# Mutating a nanobody against ribosomal protein bS20

The surface covered by the nanobody was largely helical, with short adjoining loops, and lay on small ribosomal subunit protein bS20 from Planctomycetota. Nothing was assayed: all structures and effects on binding were model predictions.

Target sequence: MAHSLSANKRIRQNAKRRLRNRLQKKNVKLHIRKVEELLVKKDATAAATAIRDAQRTLDRMGVKKALHPNTVARRKSRMARRLNAVMKAASAG

Starting nanobody: EVQLVESGGGVVQPGGSLRLSCVASRILSRNILMAWYRQTPGNQRDWLATILDKGFTFYADSVKGRFTVSRDNAKNTVYLQMNSLRPEDTALYYCRDGNAKYWGQGTLVTVSS

Predicted complex (target, then binder):
């Protein structure tokens, strides 16, 4: 069905915006995956460094509104809990 | 390995505050991960807080909002500011770096009325 020229522009702009947001979210997921890999290895120092990088990326995306503030807060909290678990397990050694 | 000495423990009433100190044997680099733990008799040590630098800190849920970790590299010291203390915070408190193999003697905190 035919759209007005203004409606066609809005459709194209929305598709571009959605692709950009998807790529930015993939970048965050890659940072979080690195964190998870290091946490599995129990390498607390490397994991903390990777978490710092992931949190900085999440904060920038929250400022740019590429991610919802609740999503940013939830992901930061999850990484903190996982580091807590690794550090707690190391306390026995 | 950095040798760490905890201090600042004592007896305090519920609702009170204490600041614990952790003094290092050598200059702390800002990339050395430092953490606080506590232990009650017969239990494992519980992780409380971690600091890499002043913009990068983590807290266990049980102490979040009440405890603050900080560091002063000029003094080779990491601090744990403990506010709104509760009887269940009574424990032996330890600090360590992320690579430490040994525990220090700790500093005792007693919260009782």
């Amino acid at each position: 069905m035919a759209h007005s020229l203004s409606a066609n522009k809005r459709i194209r702009q929305n598709a571009k915006r959605r692709l950009r947001n998807r790529l930015q979210k993939k970048n965050v997921k890659l940072h979080i995956r690195k964190v998870e890999e290091l946490l599995v290895k129990k390498d607390a120092t490397a994991a903390a460094t990777a978490i710092r990088d992931a949190q900085r990326t999440l904060d920038r995306m929250g400022v740019k509104k590429a991610l919802h503030p609740n999503t940013v807060a939830r992901r930061k909290s999850r990484m903190a809990r996982r580091l807590n678990a690794v550090m707690k397990a190391a306390s026995a050694g | 390995e950095v040798q760490l000495v905890e201090s600042g423990g004592g007896v305090v009433q519920p609702g009170g505050s204490l600041r614990l100190s952790c003094v290092a044997s050598r200059i702390l680099s800002r990339n050395i991960l430092m953490a606080w733990y506590r232990q009650t008799p017969g239990n494992q040590r519980d992780w409380l807080a971690t600091i890499l630098d002043k913009g990068f800190t983590f807290y266990a849920d049980s102490v979040k909002g009440r405890f603050t970790v900080s560091r002063d590299n000029a003094k080779n010291t990491v601090y744990l500011q403990m506010n709104s203390l509760r009887p269940e915070d009574t424990a032996l408190y330890y600090c360590r770096d992320g690579n430490a193999k040994y525990w220090g003697q700790g500093t005792l905190v007693t919260v009782s009325s």

Numbering runs sequentially along each chain, without an antibody scheme. Every candidate was made from, and compared with, the best sequence so far, called the working design. The starting nanobody could not be placed reliably on the target.

## F56Y

F56Y came out behind in the prediction. Adding a hydroxyl to this CDR2 ring left the binding pose uncertain, so no contact explained the setback.

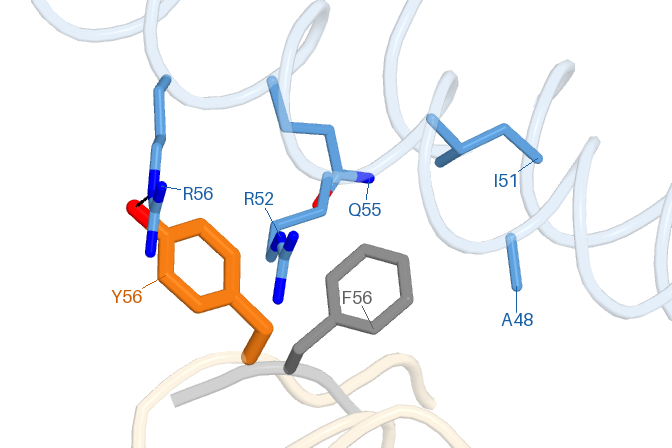
F56Y near target Ile51, Arg52 and Gln55, with the old side chain gray, the new one orange and target residues blue. Dashes in these pictures mark polar contacts in a single prediction; the text counts only contacts that most of the models share.

## L33Y

L33Y, in CDR1, also fell behind the starting design. Neither leucine nor the larger tyrosine gave a dependable pose from which to infer a cause.

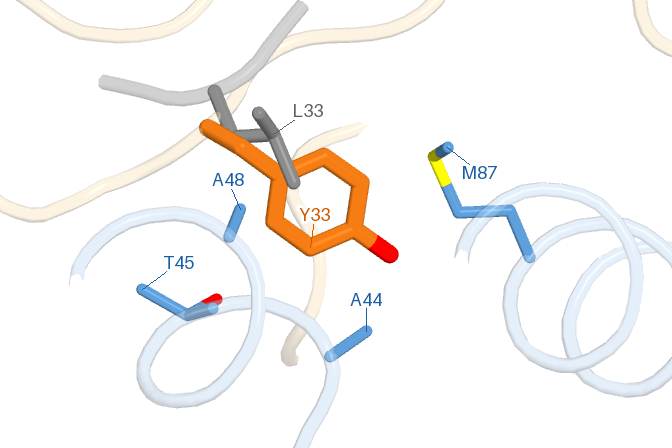
L33Y beside target Ala44, Ala48 and Met87.

## L28I/I32N/T57A

L28I/I32N/T57A finished about level and was not adopted. None of the new residues, at positions 28 and 32 in CDR1 and 57 in CDR2, touched the target consistently.

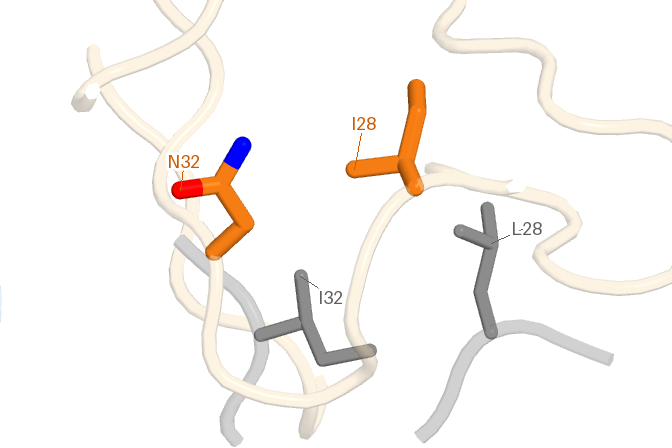
I32N and L28I, with no target residue near enough to draw.

## L52G/F56I/K101G

The prediction put L52G/F56I/K101G behind. This candidate removed side-chain bulk from CDR2 and a charge from CDR3, but its placement remained unresolved and the loss unexplained.

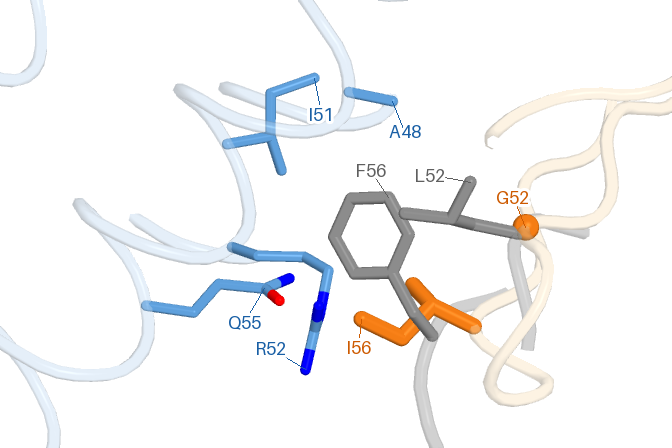
F56I and L52G near target Ala48, Ile51 and Arg52.

## N31D/L33V

N31D/L33V came out ahead and became the working design. A defined pose emerged, in which CDR1 Val33 rested against target Ala44, Ala48 and Met87, while binder Asp31 grazed target Thr45. Compact valine plausibly suited this nonpolar patch, although neither mutation was tested alone.

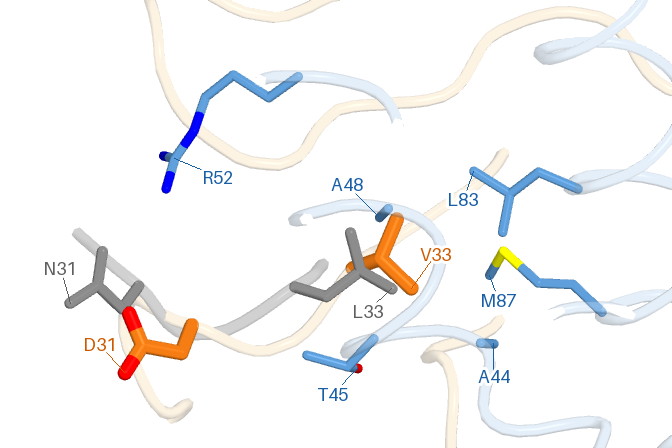
L33V and N31D with target Ala44, Thr45, Ala48 and Met87.

## M34F/T50H/D97I

M34F/T50H/D97I fell far behind, and the pose became uncertain. Previously, CDR2 Thr50 had hydrogen-bonded to target Asn84, while CDR1 Met34 and CDR3 Asp97 had brushed target Met87. The bulkier replacements may have crowded this area.

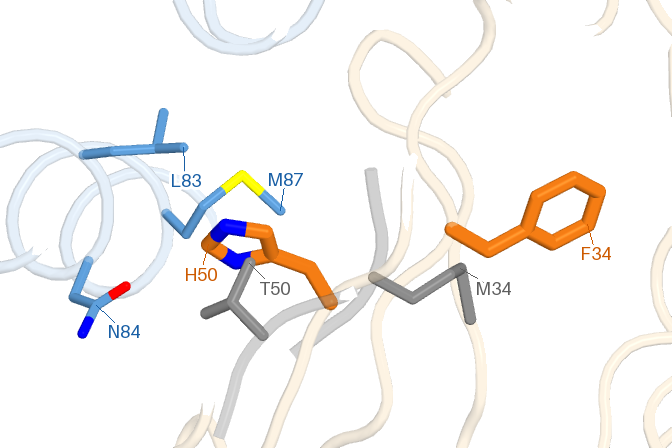
T50H and M34F near target Leu83, Asn84 and Met87.

## T50P/A100T

T50P/A100T likewise trailed by a wide margin, with no reliable placement. Proline lacked the hydroxyl of binder Thr50, which had bonded to target Asn84, and could have distorted the strand. CDR3 Ala100 had only skimmed target Ala90 and Ser91, but its replacement could not be excluded as a cause.

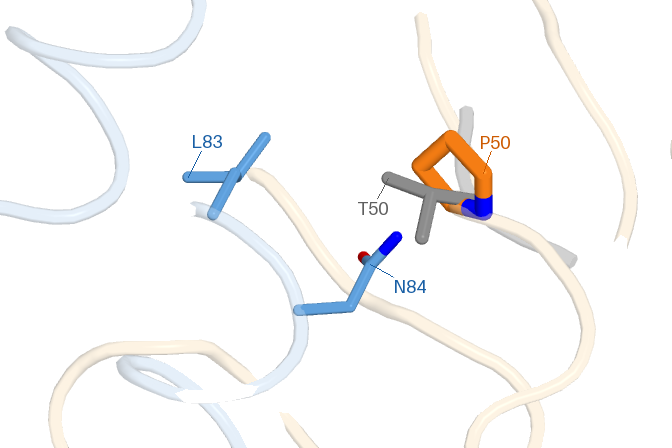
T50P overlaid on the earlier pose, beside target Leu83 and Asn84.

## T50S

T50S moved ahead in the prediction and was carried forward. Serine kept the hydrogen bond to target Asn84 while the pose shifted. Framework Tyr37 moved its hydrogen bond from the backbone of target Lys88 to that of Met87, and its packing from Lys88 to Ser91. Binder Trp47 now lay against Lys88, which lost its bond to the backbone of binder Arg45. Removing a methyl group may have permitted this reseating.

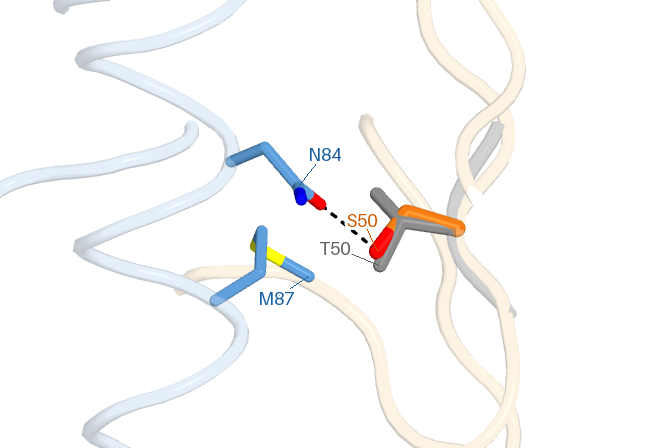
T50S near target Asn84 and Met87, with the old binder overlaid on the new pose.

## V33N/D53N/F56V

V33N/D53N/F56V came out far behind and lost the defined pose. Binder Val33 had contacted target Ala48 and Met87, CDR2 Asp53 had formed a salt bridge with target Arg52, and binder Phe56 had covered target Lys76 and Ala80. Nonpolar contact and charge pairing were disturbed together, so their contributions could not be separated.

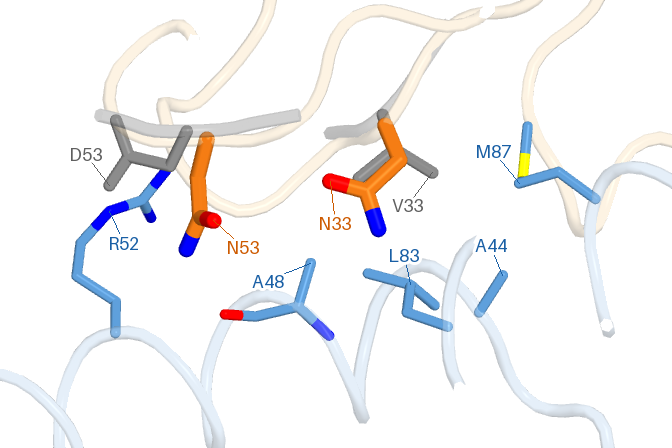
V33N and D53N overlaid on the earlier pose, with target Ala48, Arg52 and Met87.

## R96G

R96G dropped far behind. CDR3 Arg96 had hydrogen-bonded to the backbone of target Ala90, whereas glycine made no lasting contact. Binder Tyr37 also lost its bond to target Met87, and binder Trp103 left target Ser91, although binder Ser50 gained contact with Met87. The long arginine probably anchored this end of the interface.

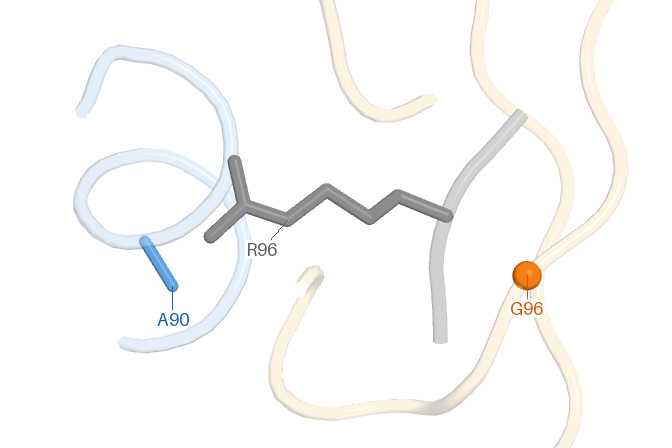
R96G beside target Ala90.

## F58L

With F58L, the candidate landed far behind and could no longer be positioned confidently. CDR2 Phe58 had lain across target Ala80, Arg81 and Asn84. Leucine was still hydrophobic, suggesting that the broad phenyl ring mattered on this helix face.

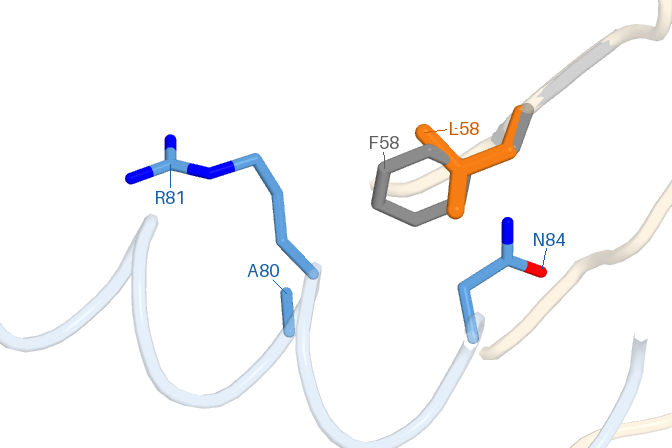
F58L overlaid on the earlier pose, with target Ala80, Arg81 and Asn84.

## F56W

F56W also finished far behind, without a trustworthy pose. Binder Phe56 had rested on target Lys76 and Ala80, where the larger indole may have fitted poorly. Since tyrosine had also trailed earlier, aromatic character alone seemed insufficient.

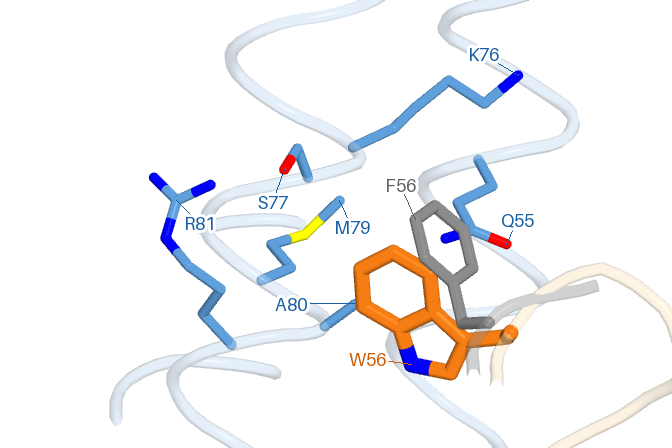
F56W overlaid on the earlier pose, near target Lys76, Met79 and Ala80.

## S50Y/G98L

The prediction placed S50Y/G98L far behind. Binder Tyr50 traded the hydrogen bond to target Asn84 for packing against Leu83 and Met87. CDR3 Leu98 pressed on target Ala44 and Met87, which glycine had only grazed. Meanwhile, binder Trp47 left target Lys88, and binder Asn99 lost its bonds to target Asp43 and the Ala44 backbone. The added bulk apparently displaced more useful contacts.

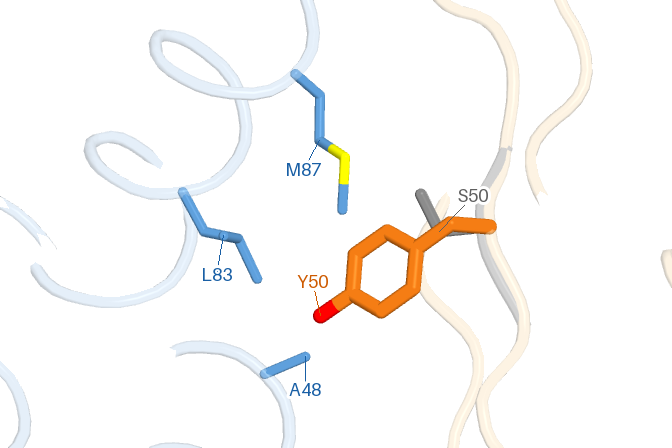
S50Y near target Ala48, Leu83 and Met87, with the old binder overlaid on the new pose.

## A35L

A35L came out far behind, and its pose was unresolved. CDR1 Ala35 had been in light contact with target Met87, probably with too little room for leucine.

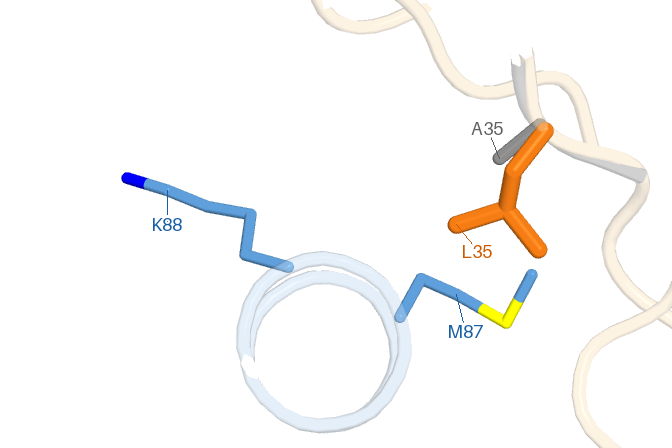
A35L overlaid on the earlier pose, beside target Met87 and Lys88.

## R96W/G98Y/N99K

R96W/G98Y/N99K, all in CDR3, fell far behind and gave no dependable pose. It enlarged Gly98 and removed Arg96, the partner of target Ala90. It also replaced Asn99, whose hydrogen bonds had reached target Asp43 and the backbone of Ala44 and Thr45. Any of these changes could have contributed.

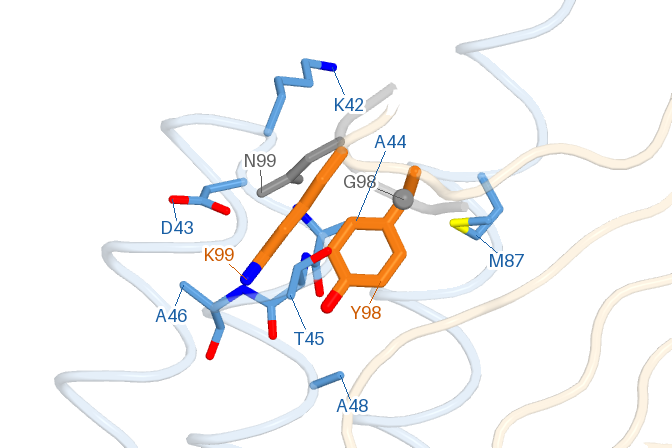
N99K and G98Y overlaid on the earlier pose, with target Asp43, Ala44, Thr45 and Met87.

## G98F

G98F alone trailed by a large margin. The ring contacted target Ala44, Met87 and Ala90, and neighbouring residues gained some contacts. However, hydrogen bonds from binder Tyr37, Arg96 and Asn99 to target Met87, Ala90 and Asp43, respectively, disappeared. Glycine probably let CDR3 approach closely, consistent with the leucine and tyrosine candidates.

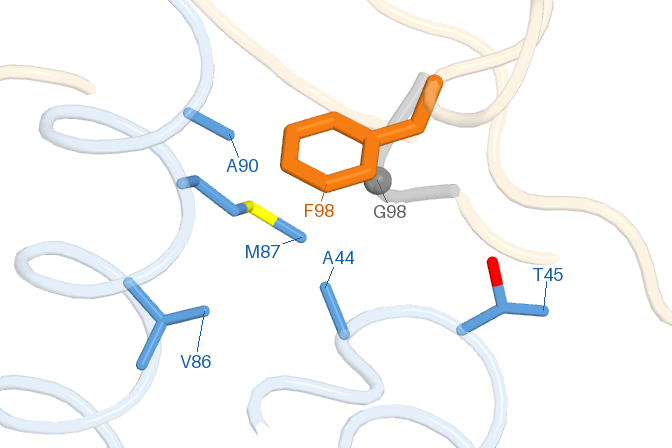
G98F among target Ala44, Met87 and Ala90.

## D31N/S50T/F58H

D31N/S50T/F58H ended far behind in the prediction. Binder Asn31 remained peripheral, and Thr50 kept the bond to target Asn84. Binder His58 hydrogen-bonded to target Gln55 and still touched Ala80, but no longer covered Arg81 or Asn84. Binder Asn99 lost its bonds to target Asp43 and the adjoining backbone, despite a new one to Thr45. Reduced coverage at position 58 was a plausible but unisolated cause.

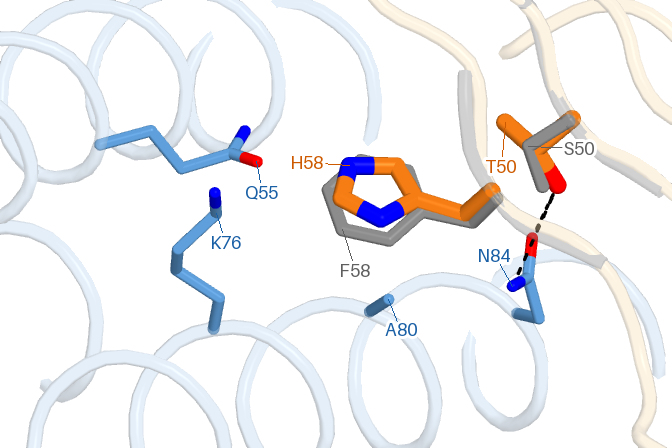
F58H and S50T near target Gln55, Ala80 and Asn84, with the old binder overlaid on the new pose.

## S50T/L52Q/G55S

S50T/L52Q/G55S, all in CDR2, came out ahead and became the working design. Binder Leu52 had contacted target Ala80 and Leu83, whereas Gln52 hydrogen-bonded to target Thr49 and Arg52. Binder Ser55 also bonded to Arg52, where glycine had made no consistent contact, and binder Phe56 gained Leu83. Binder Thr50 merely brushed target Met87, without the bond to Asn84. The polar network around Arg52 may have explained the gain, though no single mutation could be credited.

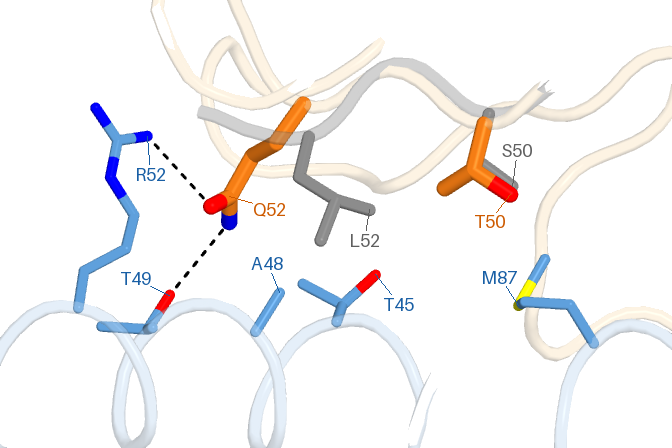
L52Q and S50T near target Thr49, Arg52 and Met87, with the old binder overlaid on the new pose.

## The resulting design and the target's preferences

That candidate was the best overall, carrying N31D/L33V/L52Q/G55S, with position 50 back at threonine. It came out far ahead of the start in the prediction, with a moderately confident interface.

Final nanobody: EVQLVESGGGVVQPGGSLRLSCVASRILSRDIVMAWYRQTPGNQRDWLATIQDKSFTFYADSVKGRFTVSRDNAKNTVYLQMNSLRPEDTALYYCRDGNAKYWGQGTLVTVSS

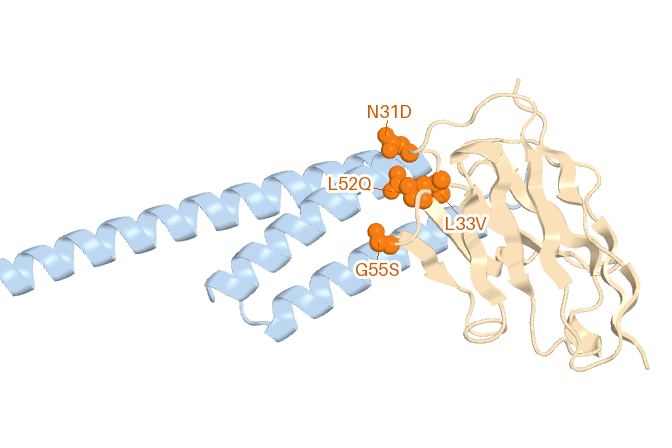
The final complex, with the target pale blue, the binder pale orange and side chains differing from the start as orange spheres.

The predictions favored compact binder residues around target Met87: valine at 33, alanine at 35, serine or threonine at 50, and glycine at 98. Phenylalanine was preferred at 56, finally against target Ala48, Ile51, Arg52 and Leu83, and at 58, against target Ala80 and Asn84. Framework Trp47 and Trp103 extended the packing to target Lys88 and Ser91.

Polar partners were favored around this core. Binder Gln52, Asp53 and Ser55 engaged target Arg52, binder Asn99 held target Asp43 and the adjoining backbone, and binder Tyr37 and Arg96 bonded to the backbone of target Met87 and Ala90. The predictions argued against adding bulk near Met87, replacing either phenylalanine, removing Arg96, or gaining packing at the expense of the CDR3 hydrogen bonds.